User: The target is a bacterial SnoaL-like domain-containing protein: MSVETVAKRLVALCREGKYEEAQKELYSKDAESIEPDGLPPGALGNVKGLDAIFEKGKKFQESIEQVHGGEISDPIVAGNWFSCIMTLDVTMKQYGRVNMSEVCVYHVNKDGKIDKEQFFYDVG

The starting design is a 66-residue minibinder: NKGQPISDDDKEILASMIKSVLRFYYEVVYGEPKSGEDAKERLEELMMAIFFLVQFVRKLIRKYIL

Modelled complex:
Amino acid sequence: MSVETVAKRLVALCREGKYEEAQKELYSKDAESIEPDGLPPGALGNVKGLDAIFEKGKKFQESIEQVHGGEISDPIVAGNWFSCIMTLDVTMKQYGRVNMSEVCVYHVNKDGKIDKEQFFYDVG
Amino acid sequence: NKGQPISDDDKEILASMIKSVLRFYYEVVYGEPKSGEDAKERLEELMMAIFFLVQFVRKLIRKYIL
Repeated sequence: MSVETVAKRLVALCREGKYEEAQKELYSKDAESIEPDGLPPGALGNVKGLDAIFEKGKKFQESIEQVHGGEISDPIVAGNWFSCIMTLDVTMKQYGRVNMSEVCVYHVNKDGKIDKEQFFYDVG
Repeated sequence: NKGQPISDDDKEILASMIKSVLRFYYEVVYGEPKSGEDAKERLEELMMAIFFLVQFVRKLIRKYIL
């Protein structure tokens, strides 16, 4: 698949809430998931491998009490990379209502699979 | 929104986050942990609550001040 096709497919699936399906279809087994430096202890951090990425996503979903809204921008593509902006308005079980906004960056390998996701947001 | 009063929605979110920090603060200071691991988890929960509050206050500063 081309990088543009991968990017559009990822965004389409995520807009439908099909995050695990997107990972199963589009990610390489050895993909990395990277969070910003400086996160507090206990925060979901960097992981490597598709199973670890599934578990990180599951832990995040389990922390959510209610979803009030969310948006995912159309992707922007440059070479073997694409990015989008993701926003969420949720109530967390332990932490109350939060609004999240992040830049998501993805790398596509020579086999047409995502092998890196990296998230950027302010941490302090 | 520079110079505008903070919206009722933003005030409500801020209040929710402060309540969360106070809940975890009380658990750390006055709670009796079941184990050392439980004590560590309580501190981590407090740190996370503070993290979300700081992130939100930074959003308020950008929205209403800068």

How does it sit on the target?

Model: Its first helix lies along target residues Gln94 to Val98. Its second helix meets that same region and reaches the target's loops at Leu39 to Ala43 and Asp122 to Val123. All structures and outcomes here are computed predictions, with nothing measured.

Every replacement is in the binder. Each round is compared with the parent sequence, meaning the best design so far, and only an improvement is carried forward.

User: Binder Gln55 hydrogen-bonds to the backbone of target Asp122. Is the design a worse binder after p.Gln55His?

Model: No, it is predicted to bind about the same, so the parent sequence stays. The variant has no reliable modelled placement, leaving histidine's contacts unknown.

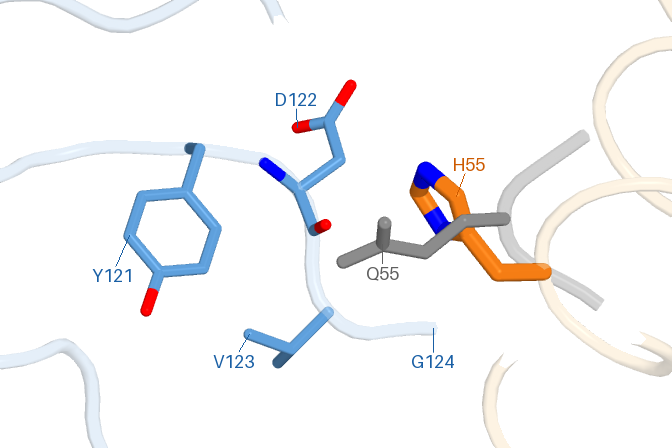
The p.Gln55His site near target Asp122 and Val123, with the old side chain gray, the new one orange and target residues blue. Only one of the repeated predictions is pictured each time, with dashes for its possible hydrogen bonds; only those that persist from model to model count as bonds in the text.

User: On the second helix, Glu45 hydrogen-bonds to target Gln94, and Ala49 rests against target Tyr95. Say what p.Glu45Ile with p.Ala49Val does to the interaction.

Model: The pair loosens the predicted interaction. The new contacts are uncertain. Both new side chains branch close to the backbone, which may strain the helix, but neither can be blamed alone.

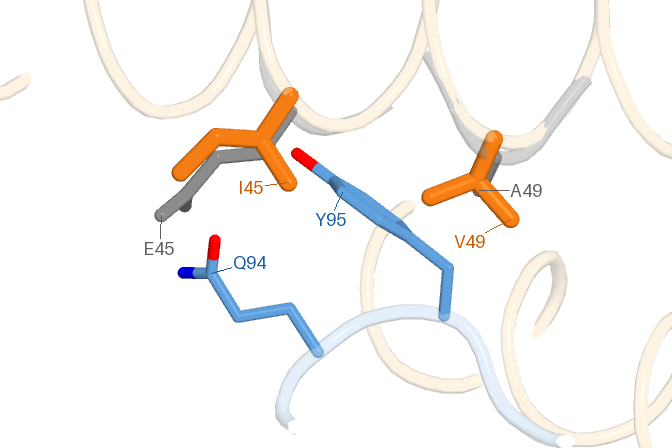
Replacements p.Glu45Ile and p.Ala49Val, laid onto the parent's pose beside target Gln94 and Tyr95.

User: Ser20, on the first helix, bonds to the target's Gln94 backbone and touches Tyr95. Phe51, on the second, sits against target Leu39, Pro40 and Val123. True or false: p.Ser20Asn with p.Phe51Leu makes a weaker binder.

Model: True, it is predicted to become weaker. No dependable arrangement emerges. Losing the ring may reduce nonpolar contact, though asparagine could also contribute.

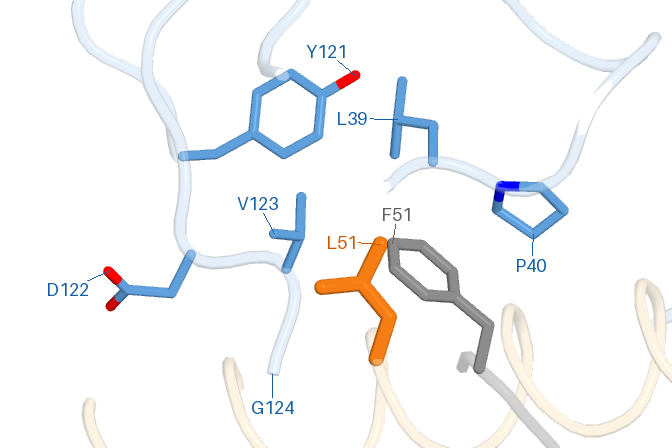
The p.Phe51Leu site with target Leu39, Pro40 and Val123.

User: Return to Gln55 and its bond to the target's Asp122 backbone. Is binding enhanced by p.Gln55Ile?

Model: No, predicted binding is essentially unaltered. Isoleucine gives up the hydrogen bond and leans on target Val123, while binder Met47 loses touch with target Pro40. The new nonpolar contact may offset those losses.

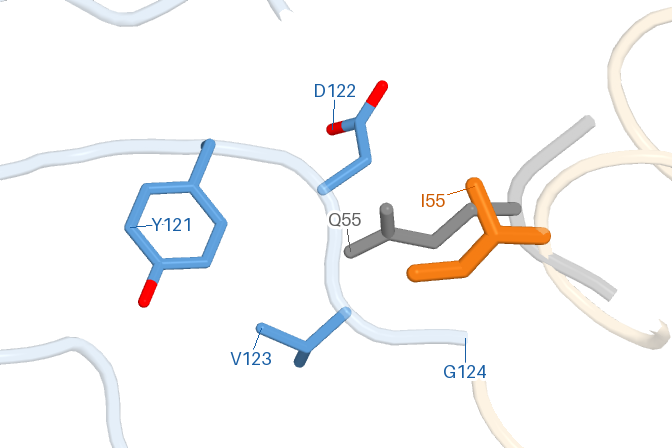
The p.Gln55Ile site with target Asp122 and Val123.

User: Is the design a worse binder after p.Glu45Arg, which reverses the charge of the residue bonded to target Gln94?

Model: No, it is expected to bind about the same. Arginine's contacts are unresolved, but the result suggests that a negative charge is dispensable here.

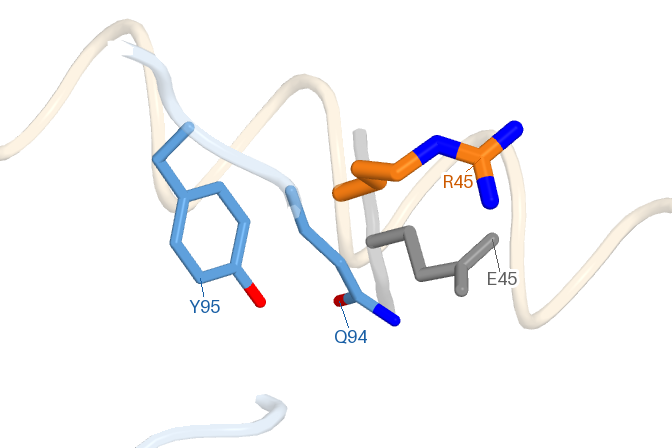
The p.Glu45Arg site with target Gln94 and Tyr95.

User: Say what p.Glu45Asp, shortening that same partner of target Gln94, does to the interaction.

Model: Nothing notable; the modelled interaction holds. Aspartate hydrogen-bonds to target Tyr95 instead, apparently an even trade. The parent sequence keeps glutamate.

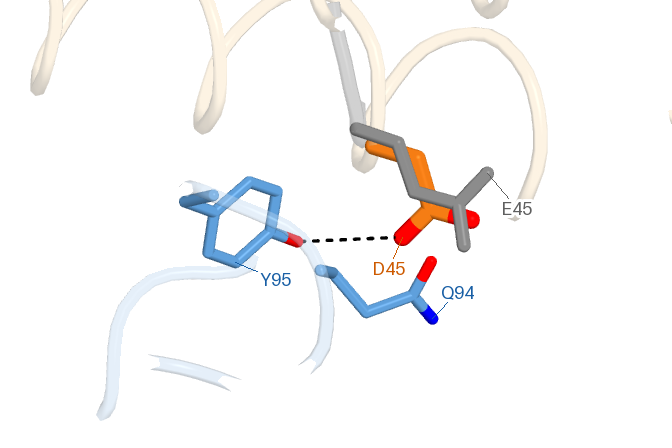
The p.Glu45Asp site with target Gln94 and Tyr95.

User: Now combine p.Glu45Asp with p.Phe51Asn, changing the residues that meet target Gln94 and the Leu39, Pro40 and Val123 patch. True or false: the binder becomes weaker.

Model: True, according to the prediction. Its placement is unclear, but aspartate alone is tolerated, so suspicion falls on Asn51, a small polar residue facing a nonpolar surface.

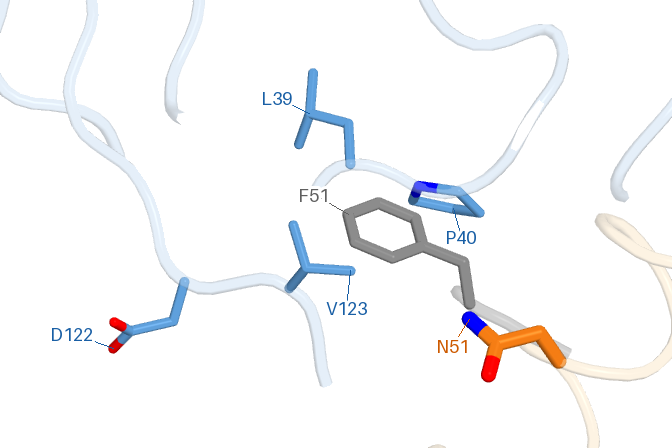
The p.Phe51Asn site with target Leu39, Pro40 and Val123.

User: Met17, on the first helix, touches target Val98. Is binding enhanced by p.Met17Tyr?

Model: No, computed binding is essentially unaltered. Tyrosine cannot be placed with confidence, so contacts do not explain why the ring is tolerated.

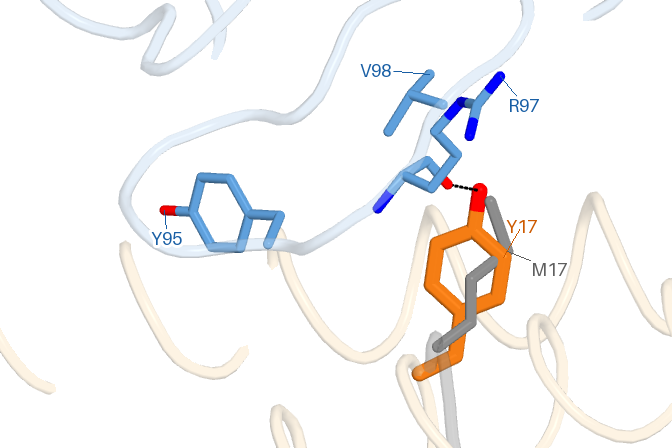
The p.Met17Tyr site with target Tyr95, Arg97 and Val98.

User: Take p.Phe51Leu alone, replacing the ring against target Leu39, Pro40 and Val123. Is this a worse binder than the parent sequence?

Model: Yes, it is predicted to bind worse. Although the new contacts are unknown, this isolates position 51. Being hydrophobic seems insufficient: leucine may lack the reach and flat face needed to span the target's loops.

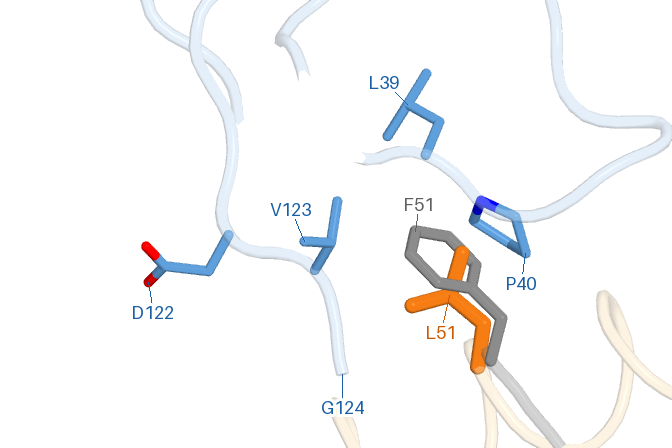
The p.Phe51Leu site among target Leu39, Pro40 and Val123.

User: Ile13, on the first helix, lies against target Arg97. Say what p.Ile13Val does together with p.Phe51Ile, at that same patch between the loops.

Model: They loosen the predicted interaction, and no trustworthy pose results. Isoleucine plausibly shares leucine's shortcomings at position 51, while the effect of trimming Ile13 cannot be separated out.

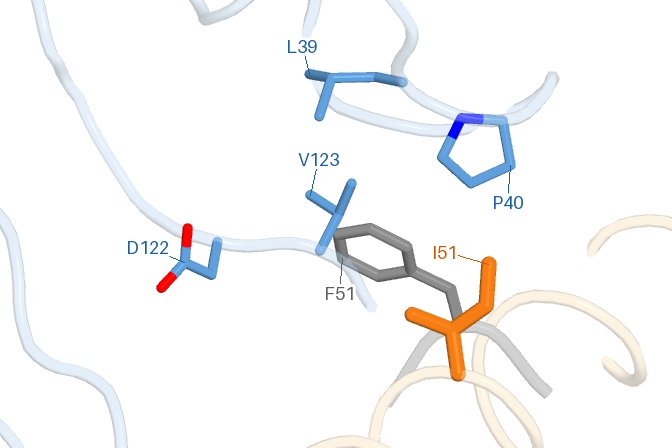
The p.Phe51Ile site with target Leu39, Pro40 and Val123.

User: Binder Met48 contacts target Pro40, Gly42, Ala43 and Tyr95, and its neighbor Ala49 also meets that tyrosine. True or false: p.Met48Ile with p.Ala49Tyr weakens binding.

Model: True, modelled binding becomes weaker. The geometry is uncertain. Isoleucine may fit less well than flexible methionine, or tyrosine may crowd a space suited to alanine.

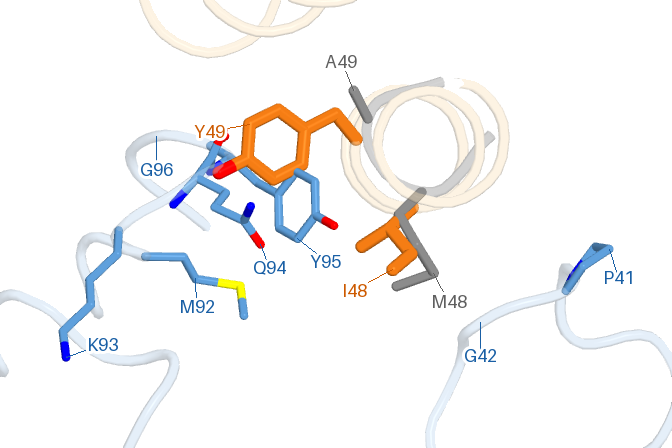
Replacements p.Met48Ile and p.Ala49Tyr, laid onto the parent's pose near target Gly42, Gln94 and Tyr95.

User: Phe24, on the first helix, rests on target Gln94 and Tyr95, while Phe51 meets target Leu39, Pro40 and Val123. Is binding enhanced by p.Phe24Leu with p.Phe51Gln?

Model: No, it is predicted to be diminished. Neither new side chain can be located reliably. Losing the Phe51 ring could account for the decline, so this says little about Leu24.

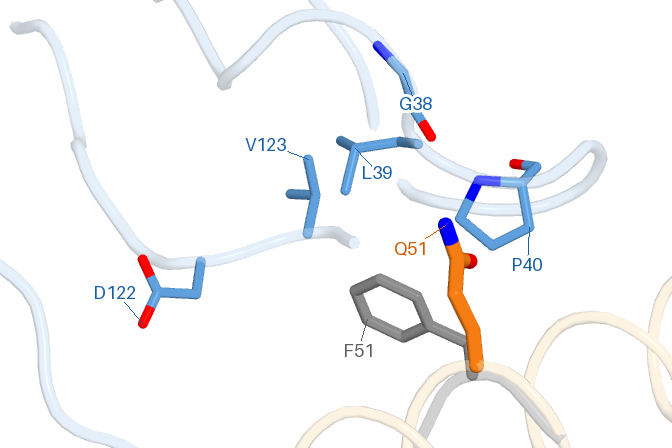
Replacement p.Phe51Gln, laid onto the parent's pose near target Leu39, Pro40 and Val123.

User: Binder Met17 touches target Val98, and binder Glu45 bonds to target Gln94. Is the design a worse binder after p.Met17Gln with p.Glu45Asn?

Model: No, it is predicted to bind far better, and both replacements enter the parent sequence. Gln17 hydrogen-bonds to the target's Arg97 backbone and Asn45 to target Tyr95, while binder Met47 loses contact with target Pro40.

Glutamine's amide may help by satisfying an exposed backbone group on the strand. Asp45 also reaches Tyr95 without a gain, which hints that this bond is not the whole explanation, but neither replacement is tested alone.

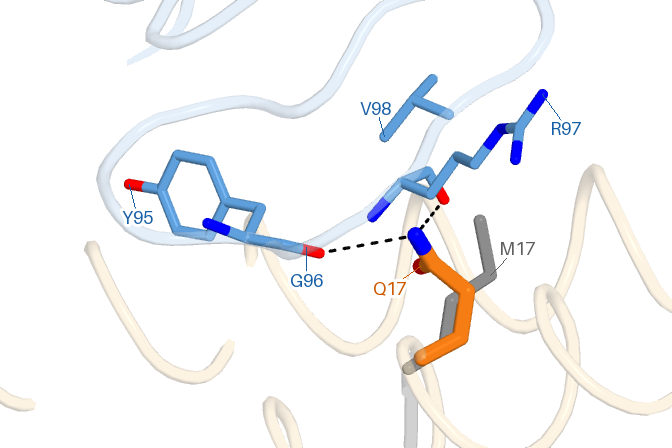
The p.Met17Gln site with target Arg97 and Val98.

User: Binder Glu44 lies against target Pro41 and Gly42, near the patch that Phe51 covers. Say what p.Glu44Asp with p.Phe51His does to the interaction.

Model: They greatly loosen the predicted interaction relative to the new parent sequence. With no settled pose, the cause is tentative: histidine's ring is smaller and more polar, and aspartate may fall short of the loop.

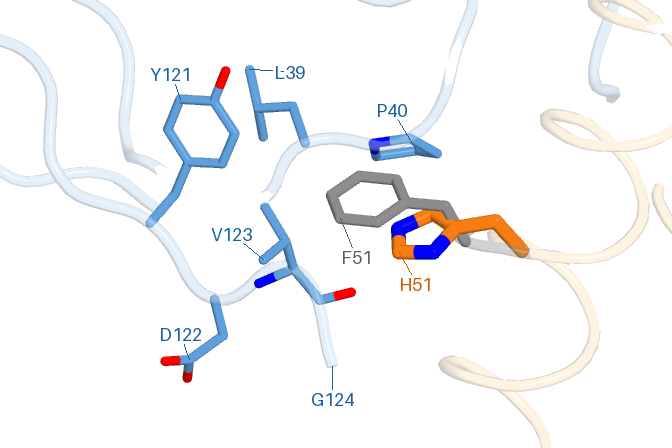
The p.Phe51His site with target Leu39, Pro40 and Val123.

User: Next come p.Phe24Tyr, at the contact with target Gln94 and Tyr95, and p.Phe51Ala, at the contact with target Leu39, Pro40 and Val123. True or false: they make a weaker binder.

Model: True, it is expected to be far weaker. The contacts cannot be assigned, but alanine would probably leave the nonpolar patch largely uncovered. Tyrosine's own effect is unknown.

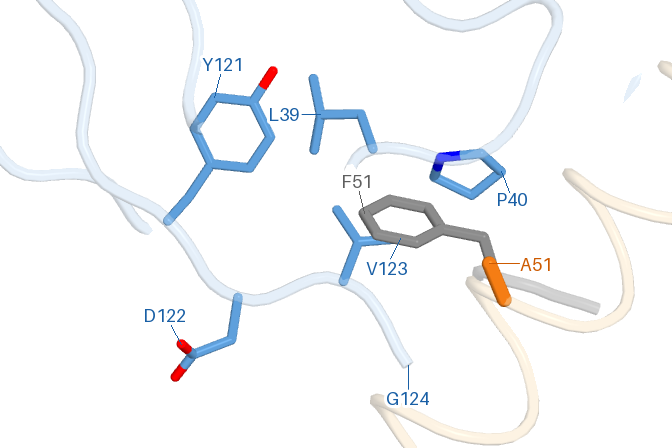
The p.Phe51Ala site with target Leu39, Pro40 and Val123.

User: Phe52, on the second helix, nestles among target Met92, Tyr95, Val98 and Met100. Is binding enhanced by p.Phe52Ala?

Model: No, predicted binding is greatly diminished. There is no reliable structure for this variant, but reducing the side chain to a methyl group likely empties a hydrophobic pocket on the target's strands.

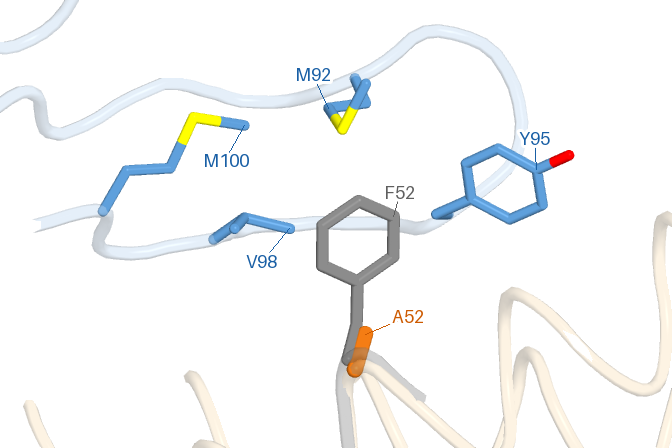
Replacement p.Phe52Ala, laid onto the parent's pose among target Met92, Tyr95, Val98 and Met100.

User: Is the design a worse binder after p.Phe24Asn, which removes the ring resting on target Gln94 and Tyr95?

Model: No, it is predicted to bind better, and Asn24 joins the parent sequence. It hydrogen-bonds to both the backbone and side chain of target Gln94. Binder Ser20 gains a bond to the target's Tyr95 backbone, Asn45 now touches target Gln94, and Met47 regains target Pro40, although binder Arg23 loses its bond to the Gln94 backbone. A small amide seems to suit this polar loop better than a ring that cannot make such bonds.

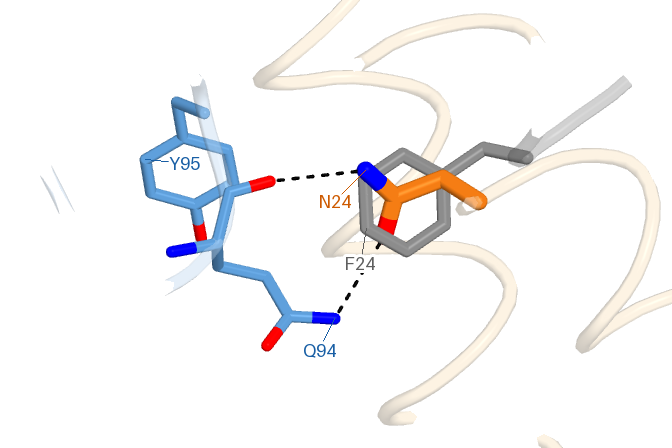
The p.Phe24Asn site with target Gln94 and Tyr95.

User: Binder Ser20 now bonds to the backbones of target Gln94 and Tyr95 and touches that tyrosine. Val54, on the second helix, makes no lasting target contact. Say what p.Ser20Leu with p.Val54Arg does to the interaction.

Model: They tighten the predicted interaction, and both are kept. Leu20 lies across target Gln94, Tyr95 and Gly96, while Arg54 has no consistent partner on the target. Binder Gln55 picks up the bond to the target's Asp122 backbone seen in the starting design. In exchange, Asn24 loses its bond to the target's Gln94 side chain, Asn45 its bond to target Tyr95, and Met47 its contact with target Pro40.

Leucine's broader surface may outweigh the lost bonds, and both new residues generally favor helices. Their contributions cannot be separated.

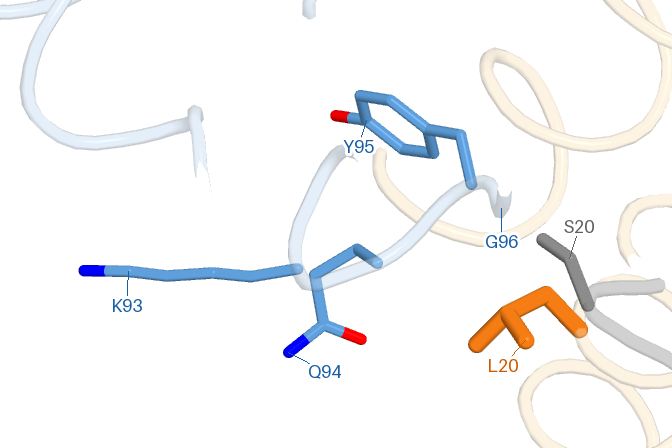
The p.Ser20Leu site with target Gln94, Tyr95 and Gly96.

User: Which design is best overall?

Model: The one carrying p.Met17Gln, p.Ser20Leu, p.Phe24Asn, p.Glu45Asn and p.Val54Arg. It is predicted to bind far better than the start, and its interface is modelled with confidence.

Its sequence is: NKGQPISDDDKEILASQIKLVLRNYYEVVYGEPKSGEDAKERLENLMMAIFFLRQFVRKLIRKYIL

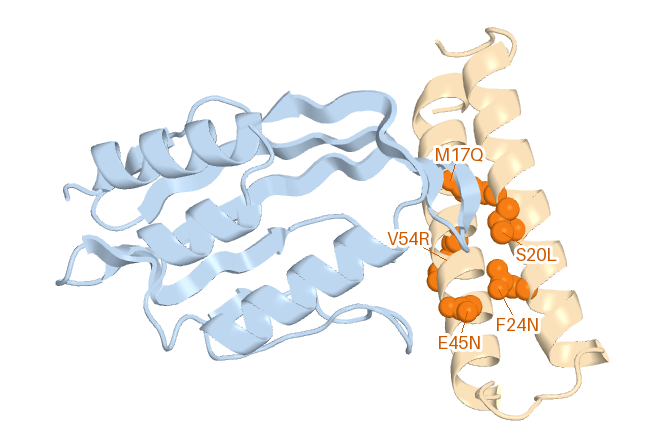
The whole final complex, with the target pale blue, the binder pale orange and side chains that differ from the start as orange spheres.

User: What does this target want from a binder?

Model: The predictions favor a hydrophobic center on the second helix. Phe51 spans target Leu39, Pro40 and Val123, and Phe52 fills the site formed by target Met92, Tyr95, Val98 and Met100. Single replacements support the importance of each. Binder Met48 and a small Ala49 also look worth keeping, though they are only changed together.

Around that center, the predictions favor neutral amides: Gln17 reaching the target's Arg97 backbone, Asn24 reaching its Gln94 backbone, and Asn45 beside that same glutamine. They also favor Leu20 across target Gln94 to Gly96, accompanied by Arg54. Among these, only Asn24 shows its benefit in isolation. Binder positions 45 and 55 appear forgiving, since each accepts quite different side chains with little predicted change.

The changes to avoid, on these predictions, are shrinking Phe52 to alanine, enlarging Ala49 while placing isoleucine at position 45 or 48, and trading Phe51 for an aliphatic or polar side chain.